Side-chain swaps in a minibinder against an LprI domain protein

The target is a lysozyme inhibitor LprI N-terminal domain-containing protein from Gammaproteobacteria, or possibly one domain of it.

Target sequence: MIKLLLLVTTFSAFSLSATEACDQKTLSKVEYMQCLDQQLEQSKRELTTWENNHLFKLEEQASSTGRQDGLKLFNKARQTFALYTEQDCRWQFIGQLPDSKTAGAYYKQCQLYHIKQRIELLKQVHAKPQ

Starting binder, 89 residues: SQAEFERLRDLYADEIERIGRRPDLSIDDAIEIGYLLEEMAEELGVTDPTTINRLHGRLADLVARPKDSPPEVIARAVDNLLDAVRSVS

Folding the sequences together gives this model.
């Protein structure tokens, strides 16, 4: 029974090897796009984690103070960030046409950049005293 | 031959239509369509810059739509793309 539980964890190990930076010079175009997709998926999960950390704190503050303003503004900021990022990356996609492979890469690089910057901001705010 | 050219062109148009008619069309779907346009141009020997720009201009019109655009706006952009593809000669 204990050995069966150890076998289940082997799938997790294969996922962890994909966290390295994507190197366009050494990867094929297909491999590079797959690498960008994996980094995007990981960054989106990390962003959700940091958003939830702030949401839990803001929900607690709303409950204790009776004021919903901070929670509502944070949720609006999340929605605005997602919309801004979509639009900011789509004009970069269009700018590379008719080279659709480069267009796709530029879009995903743009998405990754914005998400990583947002994560750093949320981490910075979390680290502030009080 | 011309008949074979039109048959292959129309096969690409059918595949582009299948992707373009997906509910909640994504940017990954648009990338796939872009690959099909490039592949079609290569296979059919289409090198004319005006034709290439028209095809990818219709793809750009589709991508320029906000994600929450009304479905009719998206469908019109897909129709315009398919019209451009089916007009290649």
């Amino acid at each position: 029974m204990i050995k069966l539980l150890l076998l289940v964890t082997t799938f997790s190990a294969f996922s962890l090897s994909a966290t390295e930076a994507c190197d366009q010079k050494t990867l094929s175009k297909v491999e590079y796009m797959q690498c960008l997709d994996q980094q995007l998926e990981q960054s989106k999960r990390e962003l959700t984690t940091w958003e939830n950390n702030h949401l839990f704190k803001l929900e607690e503050q709303a409950s204790s103070t009776g004021r919903q303003d901070g929670l509502k503004l944070f949720n609006k900021a999340r929605q605005t960030f997602a919309l801004y990022t979509e639009q900011d990356c789509r004009w970069q996609f269009i700018g590379q046409l008719p080279d659709s492979k480069t267009a796709g890469a530029y879009y995903k690089q743009c998405q990754l950049y914005h998400i990583k910057q947002r994560i750093e901001l949320l981490k910075q705010v979390h680290a502030k005293p009080q | 031959s011309q008949a074979e050219f039109e048959r292959l062109r129309d096969l690409y148009a059918d595949e582009i239509e299948r992707i373009g008619r997906r509910p909640d069309l994504s940017i990954d779907d648009a990338i796939e369509i872009g690959y099909l346009l490039e592949e079609m141009a290569e296979e059919l020997g289409v090198t004319d810059p005006t034709t290439i720009n028209r095809l990818h201009g219709r793809l750009a019109d589709l991508v320029a739509r906000p994600k929450d655009s009304p479905p009719e706006v998206i469908a019109r952009a897909v129709d315009n793309l398919l019209d451009a593809v089916r007009s290649v000669s």

The site is mostly helical. Target F93, I94, L97, P98 and Y107 offer hydrophobic surface, alongside polar E86, Q87, R90, S100, K101 and K108. The binder meets it with helices 2 and 3 and the loop after helix 3.

All structures and binding changes here are computed, and none is confirmed by measurement. Each candidate is made from, and compared with, the best design so far, called the working design.

Problem. Binder L59 in helix 3 rests on target L97, and binder loop residue R65 makes a backbone hydrogen bond to target R90. Do L59Y and R65Y together weaken or strengthen the predicted grip?

Solution. They weaken it greatly and are dropped. The candidate cannot be placed reliably on the target. Tyrosine may be too bulky at 59, though the swaps cannot be judged separately.

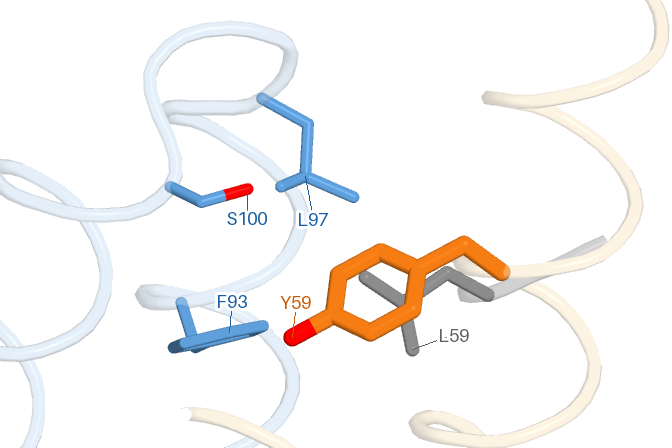
L59Y near target F93, L97 and S100, with the old side chain gray, the new one orange and target residues blue. The close-ups each come from a single predicted structure, whose polar contacts are dashed; the description keeps to bonds found in a majority of the models.

Problem. In binder helix 2, I31 touches target F93 and G104, and Y35 touches target S100 and K101. If I31Q and Y35F are made, does modelled binding suffer?

Solution. No, it improves, and this becomes the working design. Q31 lies against target F93 and S100 and hydrogen-bonds to the S100 backbone, while F35 keeps the tyrosine's partners. Binder G34 loses its backbone bond to S100, and binder K67 reaches target E86. Neither swap can take the credit alone.

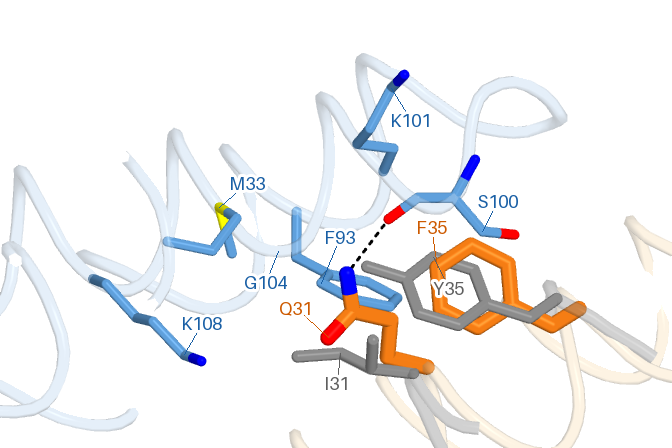
I31Q and Y35F with target F93, S100, K101 and G104.

Problem. Binder L59 touches target L97, and neighbouring A60 touches target I94. True or false: L59R with A60Y boosts predicted affinity.

Solution. False; it falls steeply, and neither swap is kept. No dependable binding arrangement emerges. A charge and a large ring may both fit poorly against this hydrophobic patch.

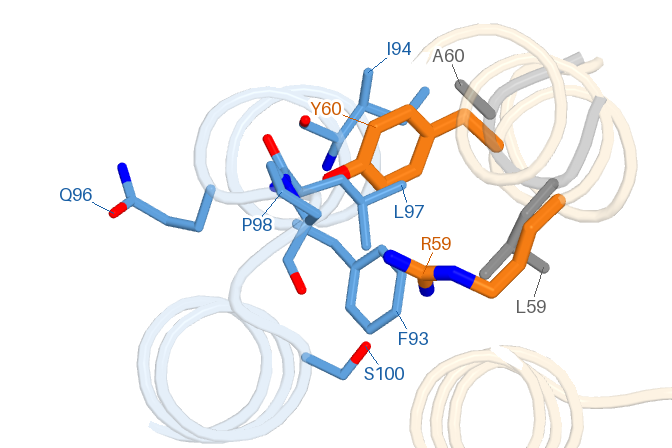
L59R and A60Y, laid onto the earlier design's pose, near target F93, I94 and L97.

Problem. Binder I27 in helix 2 contacts target R90, F93 and Y107, while Q31 contacts target F93 and S100. How do I27F and Q31L affect the computed favourability of binding?

Solution. It drops sharply, so the working design stands. F27 keeps the same partners, L31 touches target F93 and G104, and the side-chain bond from 31 to target S100 goes, as does one from binder E38. The rigid ring may crowd position 27, but the contacts do not settle the cause.

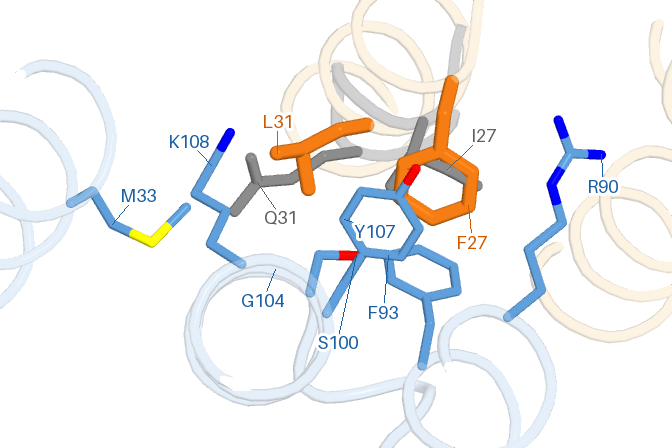
I27F and Q31L with target R90, F93, G104 and Y107.

Problem. Binder I27 sits against target R90, F93 and Y107, E38 in helix 2 hydrogen-bonds to target S100, and the R65 backbone bonds to target R90. Do I27M, E38D and R65V weaken or strengthen the modelled grip?

Solution. They strengthen it, and all three carry forward. M27 keeps the same neighbours, while D38 and V65 only graze the target. Flexible methionine may fit better, though its effect is not isolated.

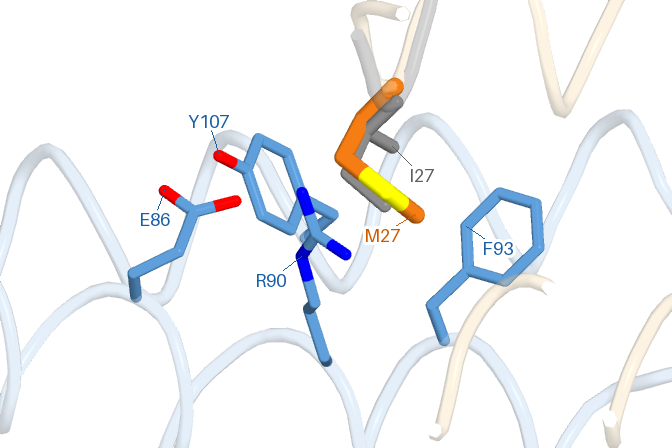
I27M among target E86, R90, F93 and Y107.

Problem. Binder M27 touches target R90, F93 and Y107, Q31 bonds to target S100, and G34 in helix 2 just brushes that serine. With M27W, Q31I and G34Q, does predicted binding suffer?

Solution. Yes, severely, and the candidate is set aside. It has no reliable placement. Extra bulk at 27 or 34 could push helix 2 away, but no single swap can be blamed.

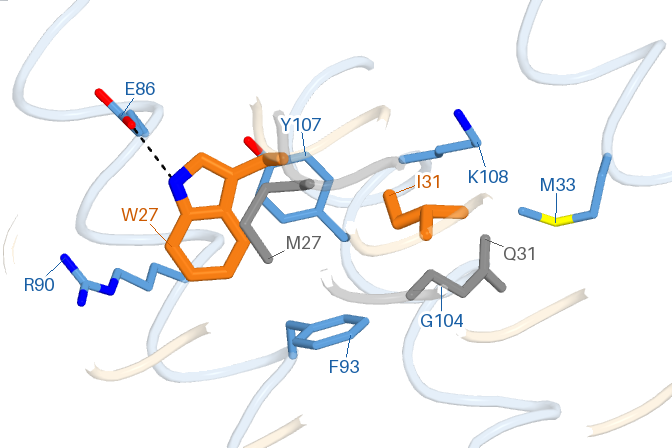
M27W and Q31I near target R90, F93, G104 and Y107.

Problem. Binder loop residue L25 only skims target R90. True or false: L25Q raises expected affinity.

Solution. False; it stays about level, and leucine remains. Q25 makes no lasting contact, which suggests that this peripheral side chain contributes little.

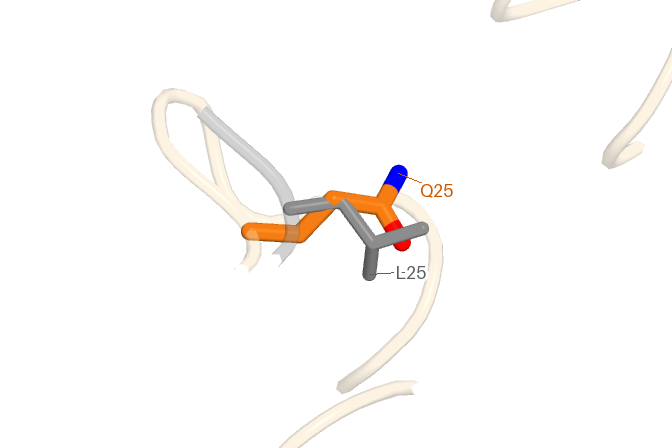
L25Q, with no target residue close enough to be drawn.

Problem. Binder F35 lies across target S100 and K101. How does F35N affect the predicted favourability of binding?

Solution. It goes down, so F35 stays. N35 scarcely reaches either residue, and binder Q31 loses its bond to the target S100 backbone. A broad ring probably covers this surface better than a short amide.

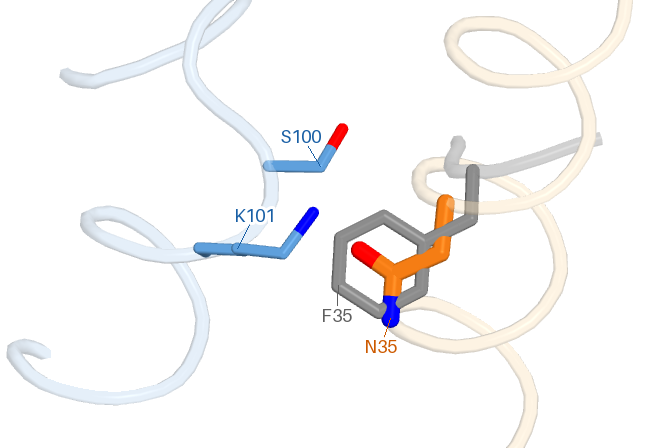
F35N beside target S100 and K101.

Problem. Binder L59 leans on target L97. Does L59W weaken or strengthen the computed grip?

Solution. It weakens it drastically, and leucine is retained. No trustworthy complex is found. Tyrosine, arginine and now tryptophan all appear at 59 in such candidates, suggesting little room beyond a leucine.

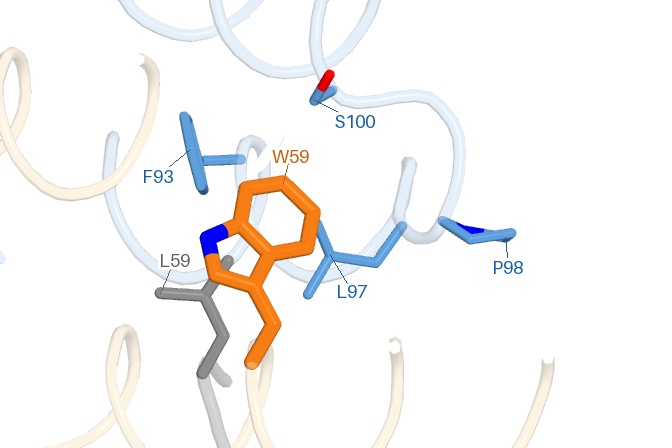
L59W near target F93, L97, P98 and S100.

Problem. Binder loop residue K67 touches target E86 but sits near target R90, another positive charge. If K67L is made, does modelled binding suffer?

Solution. No, it improves, and L67 joins the working design. Leucine settles against target L83, E86 and Q87. It probably relieves charge repulsion while adding nonpolar contact, which even the carbon stems of polar side chains can supply.

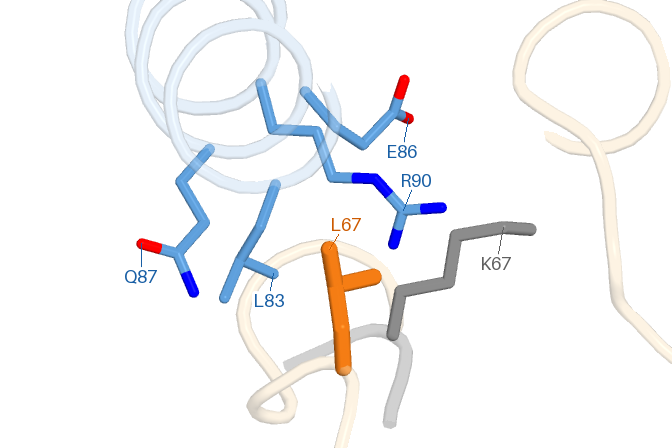
K67L with target L83, E86, Q87 and R90.

Problem. Binder M27 nestles among target R90, F93 and Y107. True or false: M27S boosts predicted affinity.

Solution. False; it falls a long way, and methionine stays. S27 still touches target Y107 and hydrogen-bonds to target E86, but no longer lies against R90 or F93. The new polar bonds apparently cannot repay the lost packing.

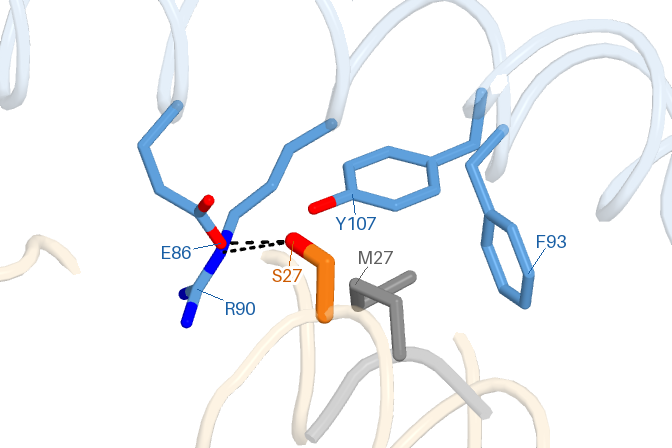
M27S among target E86, R90, F93 and Y107.

Problem. Binder V63 in helix 3 contacts target R90, F93 and I94, and its backbone bonds to R90. How does V63Y affect the computed favourability of binding?

Solution. It goes far down, so valine is kept. Y63 only grazes target R90 and I94, and the backbone bond is gone. The ring is probably too large for the space that valine fills.

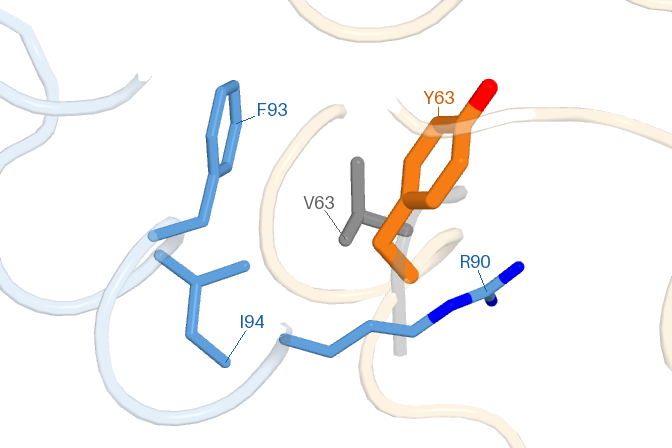
V63Y with target R90, F93 and I94.

Problem. Binder H56 in helix 3 touches target P98, while binder V65 in the loop and V78 in helix 4 make no steady contact. Do H56F, V65A and V78L weaken or strengthen the predicted grip?

Solution. Neither; it is essentially unchanged, and none is kept. F56 reaches target L97 as well as P98, and nearby contacts shift. Added contacts need not mean a better design, though opposing effects could be cancelling here.

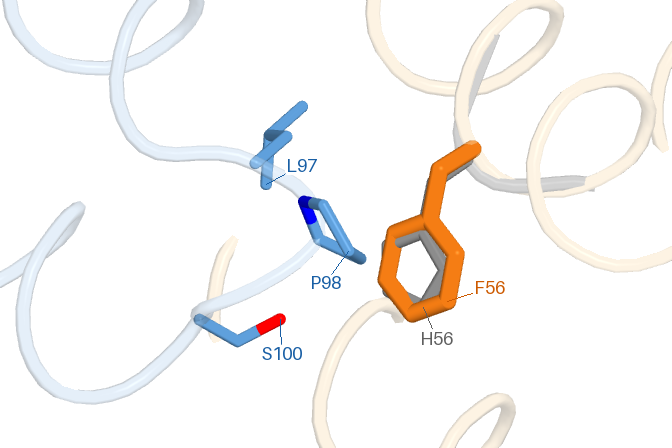
H56F near target L97, P98 and S100.

Problem. Binder Q31 touches target F93 and S100 and bonds to the S100 backbone. If Q31I is made alone, does modelled binding suffer?

Solution. No, it improves, and the starting isoleucine returns to the working design. I31 rests on target F93 and G104, while binder D38 and the G34 backbone now bond to target S100. Isoleucine probably suits the nonpolar surface while its neighbours satisfy the serine. Glutamine arrived with another swap and different neighbours, so context may matter.

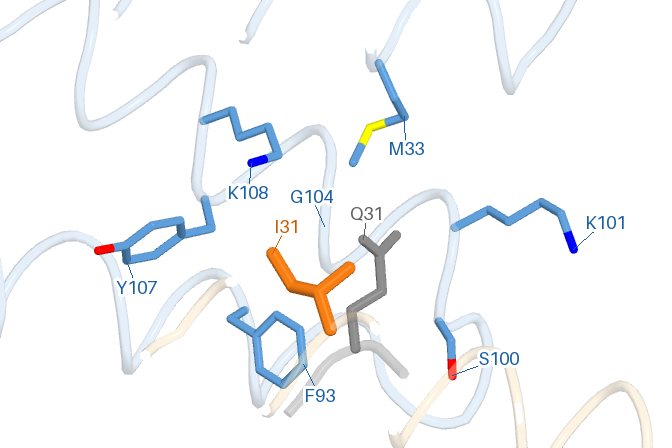
Q31I with target F93, S100 and G104.

Problem. Binder F35 covers target S100 and K101. True or false: F35Y raises expected affinity.

Solution. False; it holds about level, and F35 remains. Y35 touches the same residues, so the ring seems to matter more than the hydroxyl.

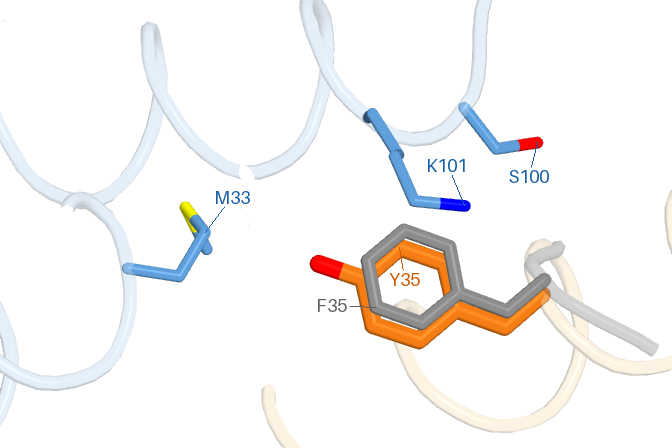
F35Y beside target M33, S100 and K101.

Problem. Binder H56 now contacts target L97 and P98. How does H56M affect the predicted favourability of binding?

Solution. It is practically unaffected, and histidine stays. M56 also reaches target S100, and binder D38 gains a salt bridge to target K101, but binder F35, I52 and L59 lose some packing. Gains and losses may balance.

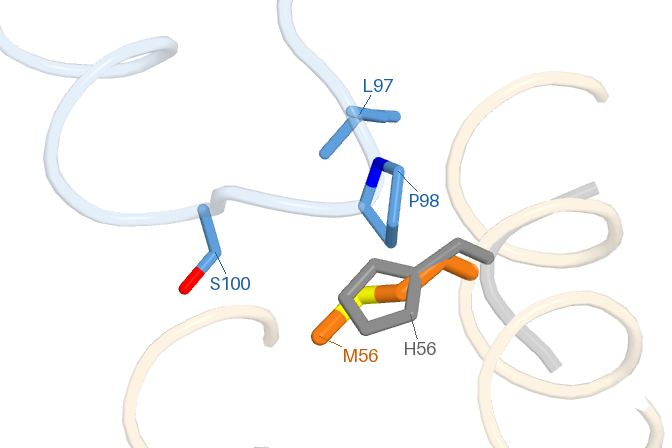
H56M near target L97, P98 and S100.

Problem. Binder N53 in helix 3 brushes target P98, V63 contacts target R90, F93 and I94, and L67 lies on target E86 and Q87. Do N53I, V63Y and L67S weaken or strengthen the modelled grip?

Solution. They weaken it greatly and are discarded. I53 remains marginal, Y63 keeps only its backbone bond, and S67 has no steady contact. V63Y is harmful alone and could explain much of the drop.

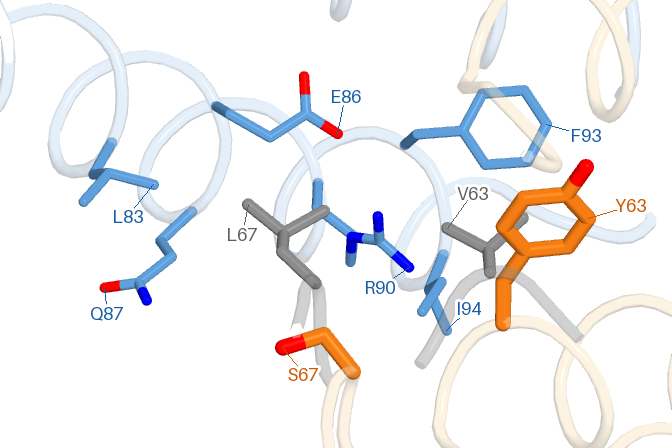
V63Y and L67S with target E86, Q87, R90, F93 and I94.

Problem. Binder M27 still meets target R90, F93 and Y107. If M27P is made, does predicted binding suffer?

Solution. Yes, heavily, and methionine is retained. P27 touches only target Y107. Like serine, proline seems too short to reach the other partners, and it may also constrain the helix.

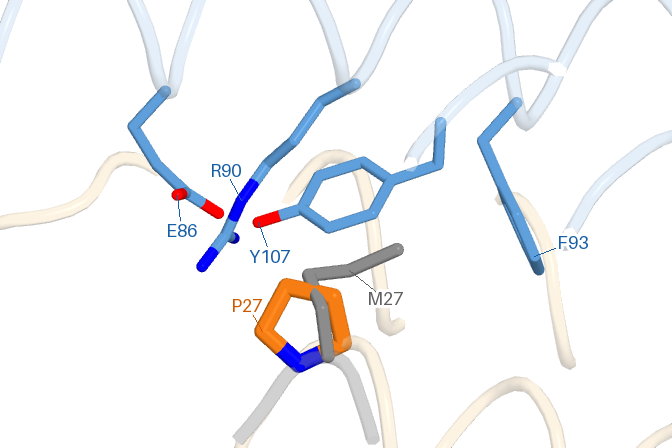
M27P among target E86, R90, F93 and Y107.

The best design overall carries I27M, Y35F, E38D, R65V and K67L. It is predicted to bind far better than the start, with a confidently modelled interface.

Final sequence: SQAEFERLRDLYADEIERIGRRPDLSMDDAIEIGFLLDEMAEELGVTDPTTINRLHGRLADLVAVPLDSPPEVIARAVDNLLDAVRSVS

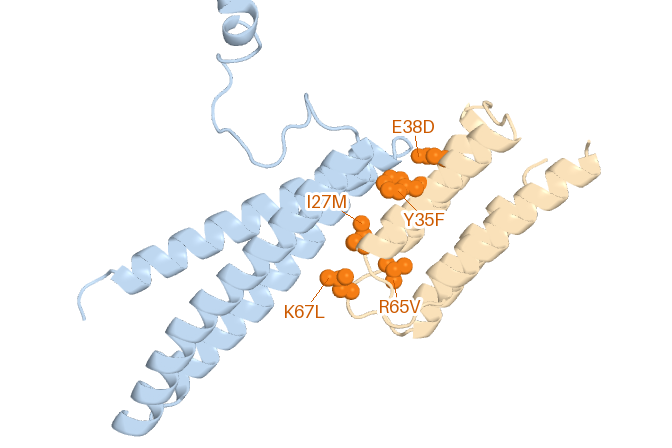
The final complex, with the target pale blue, the binder pale orange and side chains that differ from the start as orange spheres.

On binder helix 2, the predictions favor a flexible hydrophobic residue such as methionine at 27, against target R90, F93 and Y107. They favor isoleucine at 31, against target F93 and G104, and either phenylalanine or tyrosine at 35, over target S100 and K101. Binder G34 and D38 hydrogen-bond to target S100, and binder D28 pairs with target K108, though none is tested alone.

On helix 3 and the following loop, they favor modest nonpolar side chains: leucine at 59, alanine at 60 and valine at 63 against target F93, I94 and L97, and leucine over lysine at 67 near target R90. Binder positions 25 and 56 look tolerant. The predictions argue against large rings at 59 or 63, serine or proline at 27, and a short polar residue at 35. Aromatics at 27 also fare poorly, but are seen only alongside other swaps.